User: The target is a PAAR domain-containing protein from the Rhizobium/Agrobacterium group.

Target sequence: MPQPVSLKGHQHKCPVHDHEGGPITATQQSFVTVNGVAIATVGDVCVCTGIPTDDQIAEGSTLAFVEGKKIARLNDKCAHGGEIVEGITWIKFD

Starting binder sequence: DRELKKEIKRKALEFAQSKREFSEEELEEVKKIAEELLPILARESSKKAEAFRETMENLSEEAKNMSLSEAVRIFAAVILAFLGNKN

Structure prediction before any mutation:
Amino acid sequence: MPQPVSLKGHQHKCPVHDHEGGPITATQQSFVTVNGVAIATVGDVCVCTGIPTDDQIAEGSTLAFVEGKKIARLNDKCAHGGEIVEGITWIKFD
Amino acid sequence: DRELKKEIKRKALEFAQSKREFSEEELEEVKKIAEELLPILARESSKKAEAFRETMENLSEEAKNMSLSEAVRIFAAVILAFLGNKN
């Protein structure tokens, strides 16, 4: 099922106690953008804001890539076991 | 097809990275680039080509609600996303 593409600054939630989720803060590429904001990919950093620590995007599109990395989407899994909770509803990838 | 994909990528990057205003001419140009990409994707994977076609159709409908410049850049971003290689 296609899911909205996620961008730098979009939020993830984290199920680990005291981590509290937070935004995608560092993207591996900055040239493919939506309104000047970089598209996120697997391996990008999303921080937890409670106990400050880095999470990483672990899942992405099976069909769409930037620089050989899967494009990240709403509901894609993060390494700590949570998921991305924001996306651009008018741009969706499988 | 490697040389065709390189040229398509070059054109799409120009649109995706540009801050200038675009007109209907650029919108038609980026749609033409998508049409050039479709048969290349079909030769690689019919599933990927179908996903691209569906994505472009959905985006074309949503483009009616956006500025020309925004539409051009988003079309270009989608082209680049489907040009990317899995490693």

Model: All structures and changes in binding discussed here come from computation, not measurement.

User: What does A to V at position 51, in the binder's third helix, do?

Model: It is predicted to be harmless, but no help. The binder has no reliable placement on the target with either residue, so no contacts can be compared. The starting design remains the incumbent, the best so far.

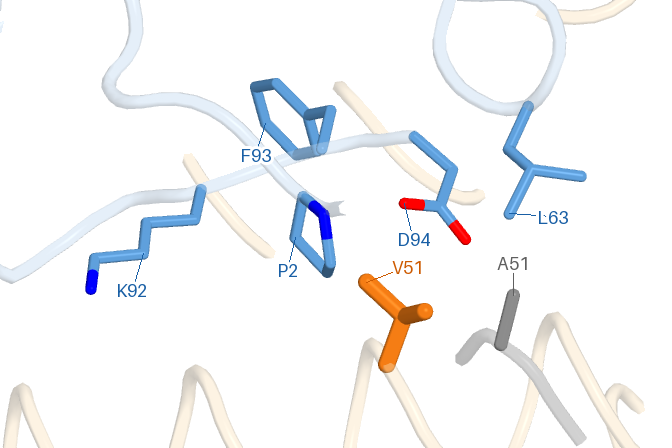
A to V at position 51 near target P2, F93 and D94, with the old side chain gray, the new one orange and target residues blue. Throughout, dashed lines are the polar contacts of just the one model drawn; the text goes by what most predictions agree on, which may be fewer bonds.

User: What about K to P at position 48 with L to D at position 59, in the same helix?

Model: The pair is predicted to be harmful and is dropped. The binding pose stays uncertain. Proline tends to disrupt helices, and aspartate puts a charge where a hydrophobic side chain was, so either could be responsible.

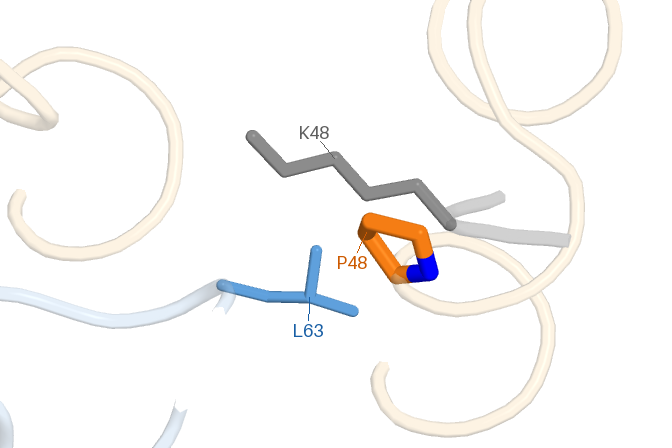
K to P at position 48 beside target L63, with the old binder overlaid on the new pose.

User: And E to L at position 70, in the fourth helix?

Model: This substitution is predicted to be harmful, so E70 stays. Neither version docks convincingly, and contacts offer no explanation, though the position may prefer a polar side chain.

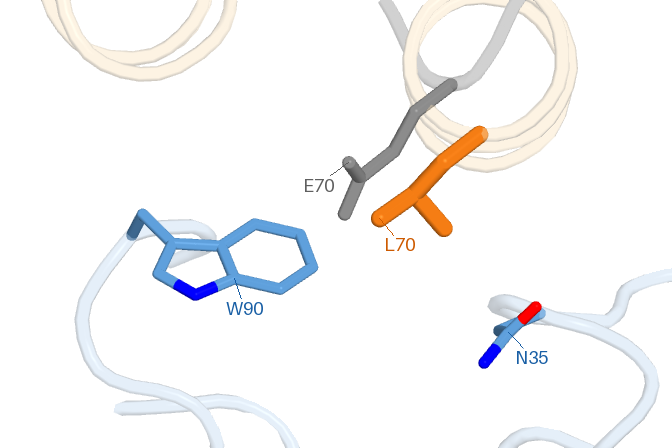
E to L at position 70, with target N35 and W90.

User: How does A to E at position 81, further along that helix, fare?

Model: The prediction is that it is harmful, and the binder keeps A81. Glutamate adds both bulk and charge, but without a trustworthy pose it is unclear whether either is the problem.

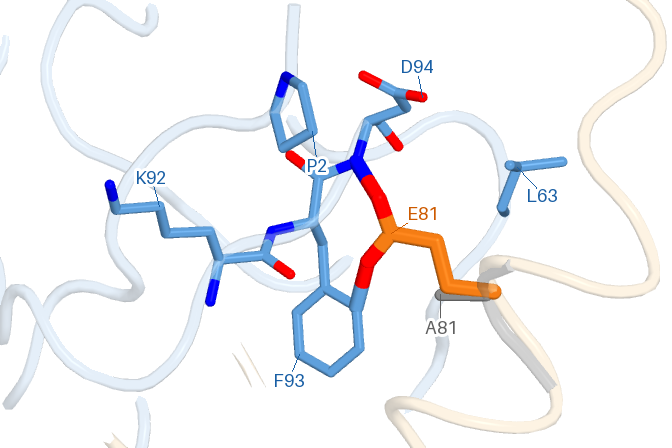
A to E at position 81 with target L63, K92 and F93, the old binder superimposed on the new pose.

User: What happens with K to D at position 86, in the binder's terminal loop?

Model: Reversing this charge is predicted to be neutral. The binder still finds no definite place on the target, and the incumbent stands.

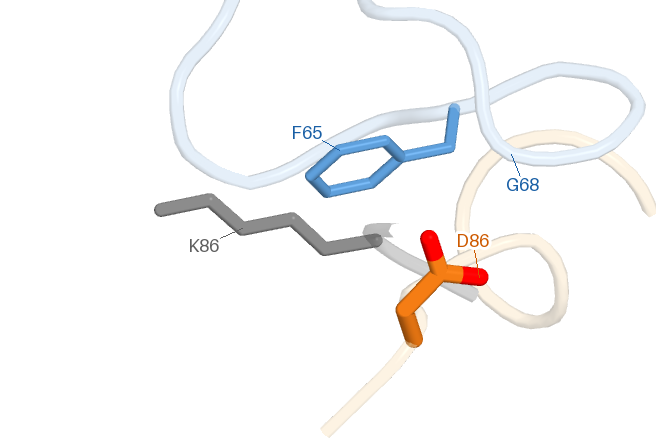
K to D at position 86, alongside target F65 and G68.

User: What of I to V at position 74, in the fourth helix?

Model: It is predicted to be harmless, with no gain, and is not kept. Removing one carbon leaves the side chain branched and hydrophobic, and the docking as unresolved as before.

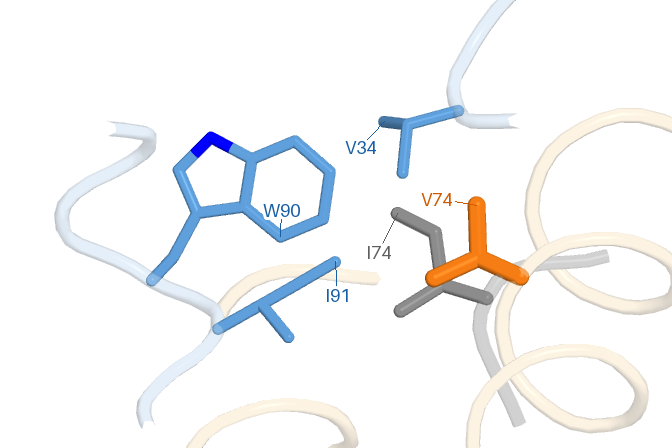
I to V at position 74, with target V34, W90 and I91.

User: How about E to R at position 50 with A to Q at position 51, in the third helix?

Model: Together they are predicted to be helpful, and both enter the incumbent. A credible pose now appears. Binder Q51 rests against target P2, F93 and D94, and hydrogen bonds to D94, including its backbone. R50 makes no consistent contact with the target.

D94 ends the target chain, and a long side chain tipped with an amide could suit it in a way that alanine and valine cannot. Still, the charge reversal at 50 may contribute indirectly, so the credit is shared.

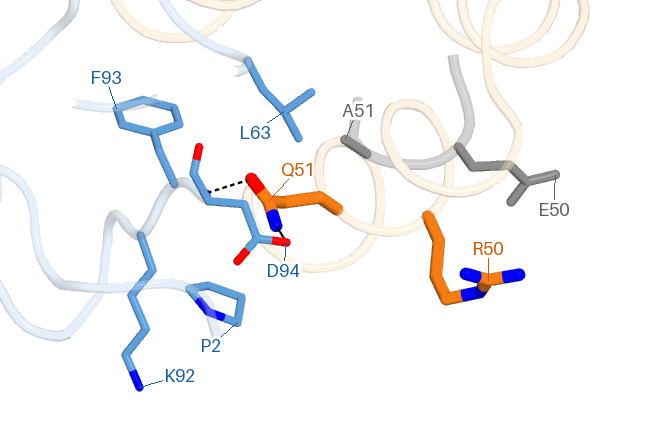
A to Q at position 51 and E to R at position 50, with target P2, F93 and D94.

User: What do L to V at position 80 and F to D at position 82 do to the fourth helix's interactions?

Model: This step is predicted to be harmful and is discarded. In the incumbent, binder L80 grazes target V32 and F65, while F82 lies against target F93. After the substitutions, the pose is unreliable again. A carboxylate is a poor replacement for an aromatic ring in hydrophobic packing, which may explain the loss, although shortening residue 80 could also matter.

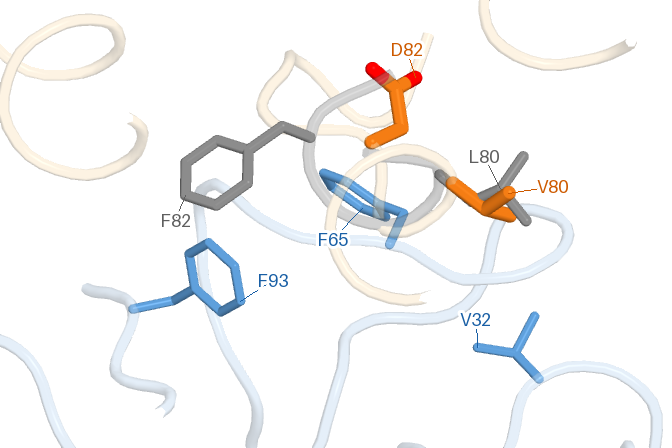
L to V at position 80 and F to D at position 82, with target V32, F65 and F93.

User: And L to V at position 59, in the third helix?

Model: It is predicted to be very helpful, and V59 is carried forward. Leucine touches target W90, whereas valine packs against both W90 and I91. Elsewhere, binder Q51 loses its contact with target F93. The shorter side chain may let the helix settle more snugly on this hydrophobic patch, which would also be an unwelcoming place for the aspartate tried earlier.

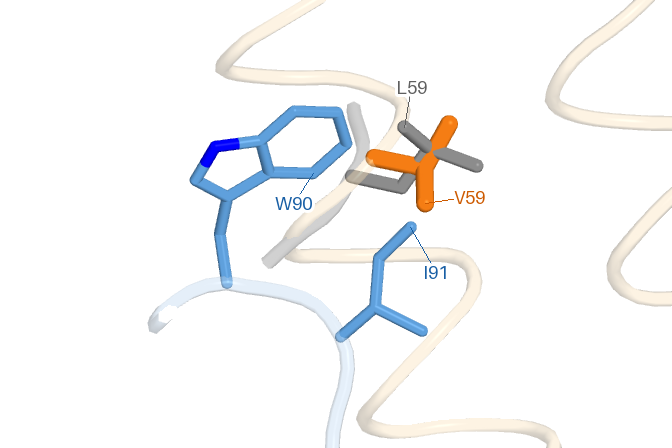
L to V at position 59, next to target W90 and I91.

User: What about K to Q at position 48, earlier in that helix?

Model: Here the substitution is predicted to be neutral, so K48 stays. Both residues only brush target L63. Binder Q51 and L80 gain packing on target F93 and V32 respectively, and binder G84 forms a backbone hydrogen bond with target G68, while binder N58 slips off target W90. These shifts bring no net benefit, and the lysine's charge seems dispensable.

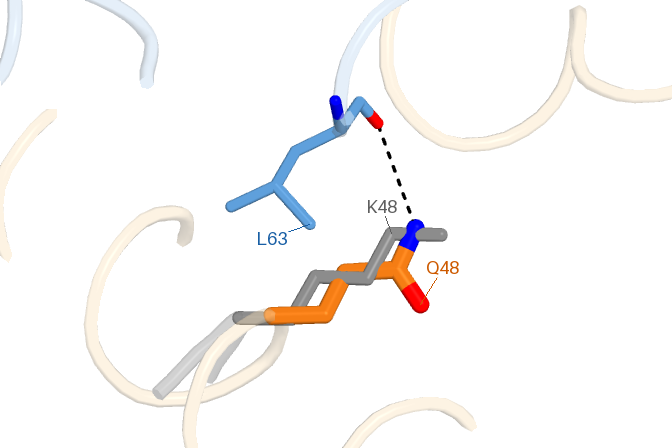
K to Q at position 48, beside target L63.

User: How do Q to R at position 17, in the first helix, and I to T at position 74 turn out?

Model: The combination is predicted to be helpful, and the incumbent takes both. Binder R17 preserves the glutamine's packing on target F31 and adds a salt bridge to target E67. T74 keeps the isoleucine's contact with target V34, gives up W90, and hydrogen bonds to the backbone of N35.

Binder N58 also gains a hydrogen bond to the target's W90 backbone and binder M66 meets target N35, while Q51 loses its bond to the target's D94 backbone. Threonine resembles the valine tried earlier but carries a hydroxyl, so both substitutions plausibly add polar pairing. Their effects cannot be separated.

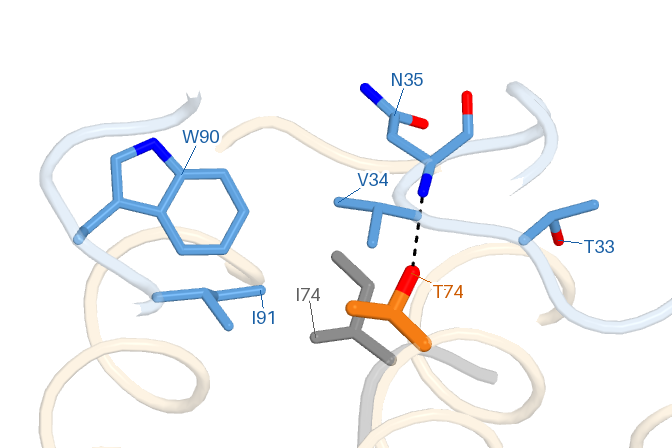
I to T at position 74, with target V34, N35 and W90.

User: What does A to R at position 77, in the fourth helix, do?

Model: It is predicted to be severely harmful and is rejected. Binder A77 sits in light contact with target V32, T33 and I39, and with arginine there is no dependable pose. A long, charged side chain probably cannot be accommodated against this largely hydrophobic surface.

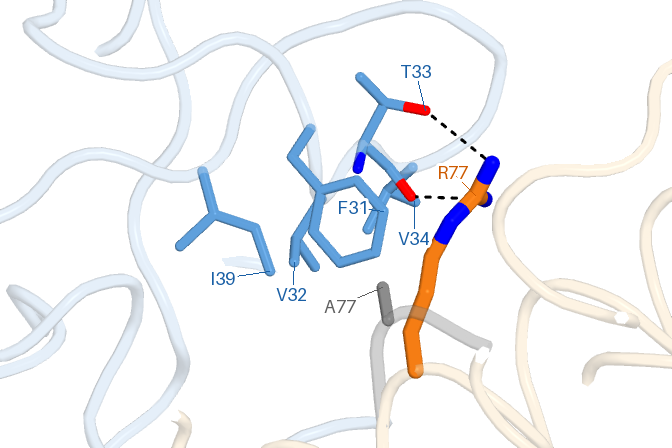
A to R at position 77, with target V32, T33 and I39.

User: And A to L at position 77?

Model: Leucine is also predicted to be very harmful, so the alanine stays. L77 does pack on target V32 and I39, and binder T74, A81 and N85 gain contacts with target W90, A64 and G68 respectively. On the third helix, however, T55 loses target I91, and N58 loses its packing and hydrogen bond with target W90.

Since both a charged and a hydrophobic replacement do badly, size is the likely problem. Extra bulk may lever the neighboring helix away from the target, at a cost the new contacts do not repay.

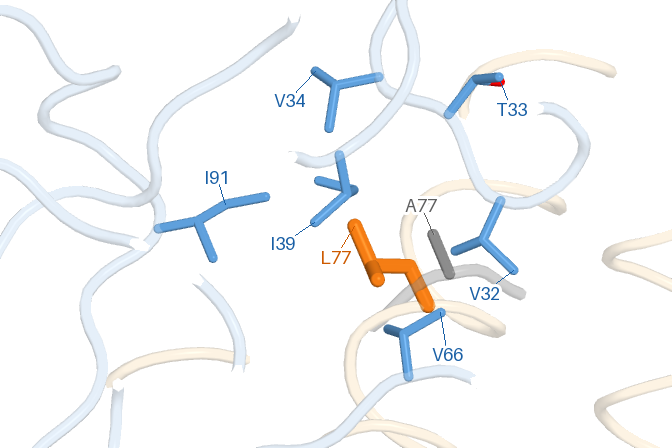
A to L at position 77, with target V32, V34, I39 and I91.

User: What is the effect of E to N at position 70?

Model: Asparagine is predicted to be helpful and joins the incumbent. Glutamate leans on target N35 and hydrogen bonds to the backbone of target G36. N70 keeps that packing but bonds to N35 instead. A short, neutral amide can both donate and accept hydrogen bonds, which may suit this loop. Leucine, tried before the pose settled, has a side chain that does neither.

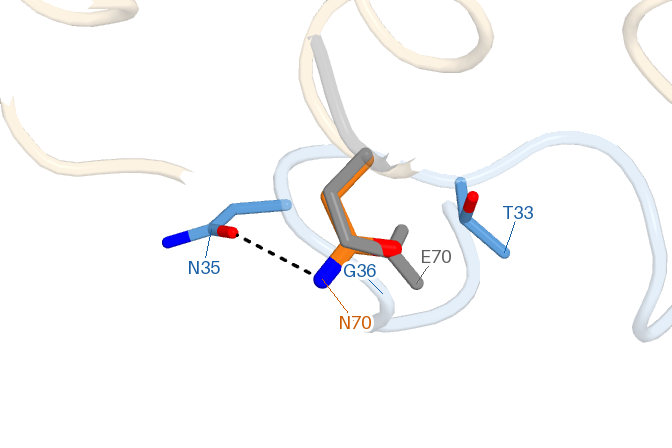
E to N at position 70, near target T33, N35 and G36.

User: How does F to I at position 82 fare?

Model: This one is predicted to be helpful and is kept. Both side chains pack against target F93, so the contact differences lie elsewhere. Binder A16 now meets target F31, and binder Q51 packs on target P2 and recovers its hydrogen bond to the D94 backbone. A smaller hydrophobic residue may allow the whole binder to seat better while preserving packing that aspartate would not supply.

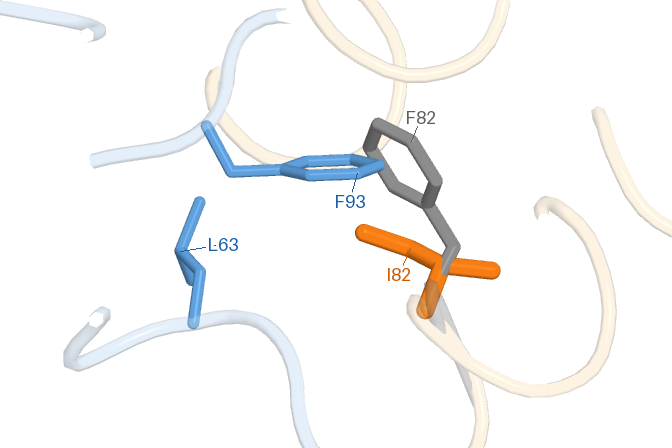
F to I at position 82, with target L63 and F93.

User: What about T to Y at position 55 with E to N at position 62, both in the third helix?

Model: The pair is predicted to be strongly harmful, and neither is retained. Y55 extends the threonine's contact with target I91 to F93 and hydrogen bonds to the backbone of target K92. N62 lies against target W90, as the glutamate does.

Yet binder K47 loses its salt bridge to target D94, and binder L13 and K48 part from target F31 and L63 respectively. The large ring may displace the binder, though the substitution at 62 cannot be ruled out.

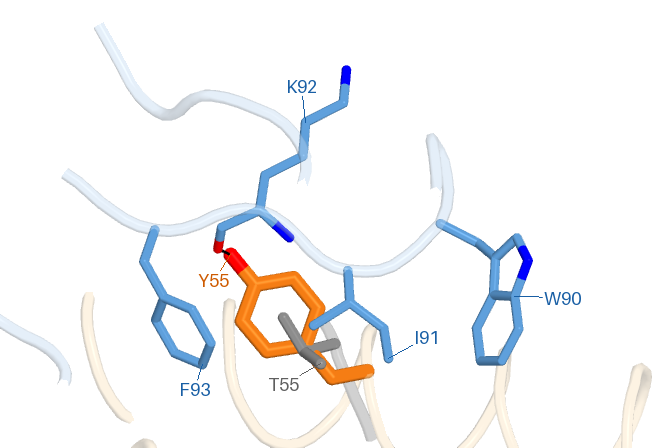
T to Y at position 55, with target I91, K92 and F93.

User: And N to Q at position 87, the binder's C-terminus?

Model: The longer amide is predicted to be harmless but offers no advantage, so N87 remains. Both residues touch target G68 and form a backbone-to-backbone hydrogen bond with it, which presumably depends little on the side chain. Binder K47 picks up a contact with target L63, to no evident effect.

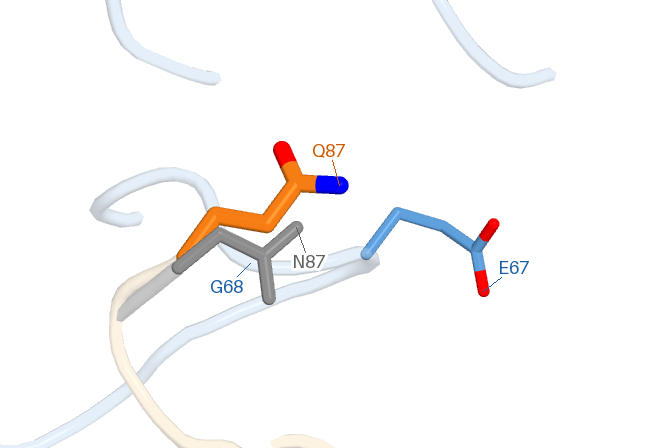
N to Q at position 87, beside target E67 and G68.

User: Which design is best overall?

Model: The incumbent, which differs from the start by R17, R50, Q51, V59, N70, T74 and I82. It is predicted to bind far better, and its modelled interface is confident.

Final binder sequence: DRELKKEIKRKALEFARSKREFSEEELEEVKKIAEELLPILARESSKKARQFRETMENVSEEAKNMSLSNAVRTFAAVILAILGNKN

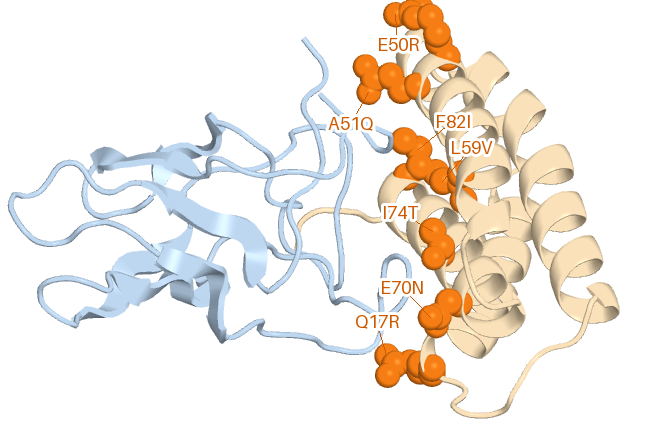
The final complex, with the target pale blue, the binder pale orange and side chains that differ from the start as orange spheres.

User: What does this target want from a binder?

Model: The predictions favor compact hydrophobic side chains against its loops. Binder V59 on target W90 and I91 gives the largest predicted gain, supported by T55, N58, E62 and M66 on the same patch. Binder I82 and A81 cover target F93, while binder L13, A16 and R17 meet target F31.

Around that packing, they favor well-matched polar groups: an amide at binder 51 for target D94, and an amide at 70 and a hydroxyl at 74 for target N35. Positive charges at binder 17 and 47 pair with target E67 and D94. The evidence for 17, 51 and 74 comes from paired substitutions, and 47 is untested. Backbone hydrogen bonds link binder 81 and 87 to target F65 and G68, and positions 48 and 87 tolerate glutamine.

Above all, the predictions favor keeping binder position 77 small. They also argue against leucine at 70 and glutamate at 81, both judged without a reliable pose. Less certainly, because each came with a second substitution, they discourage proline at 48, tyrosine at 55 and aspartate at 59 or 82. Added local contacts appear to be of little value when they cost the fit elsewhere.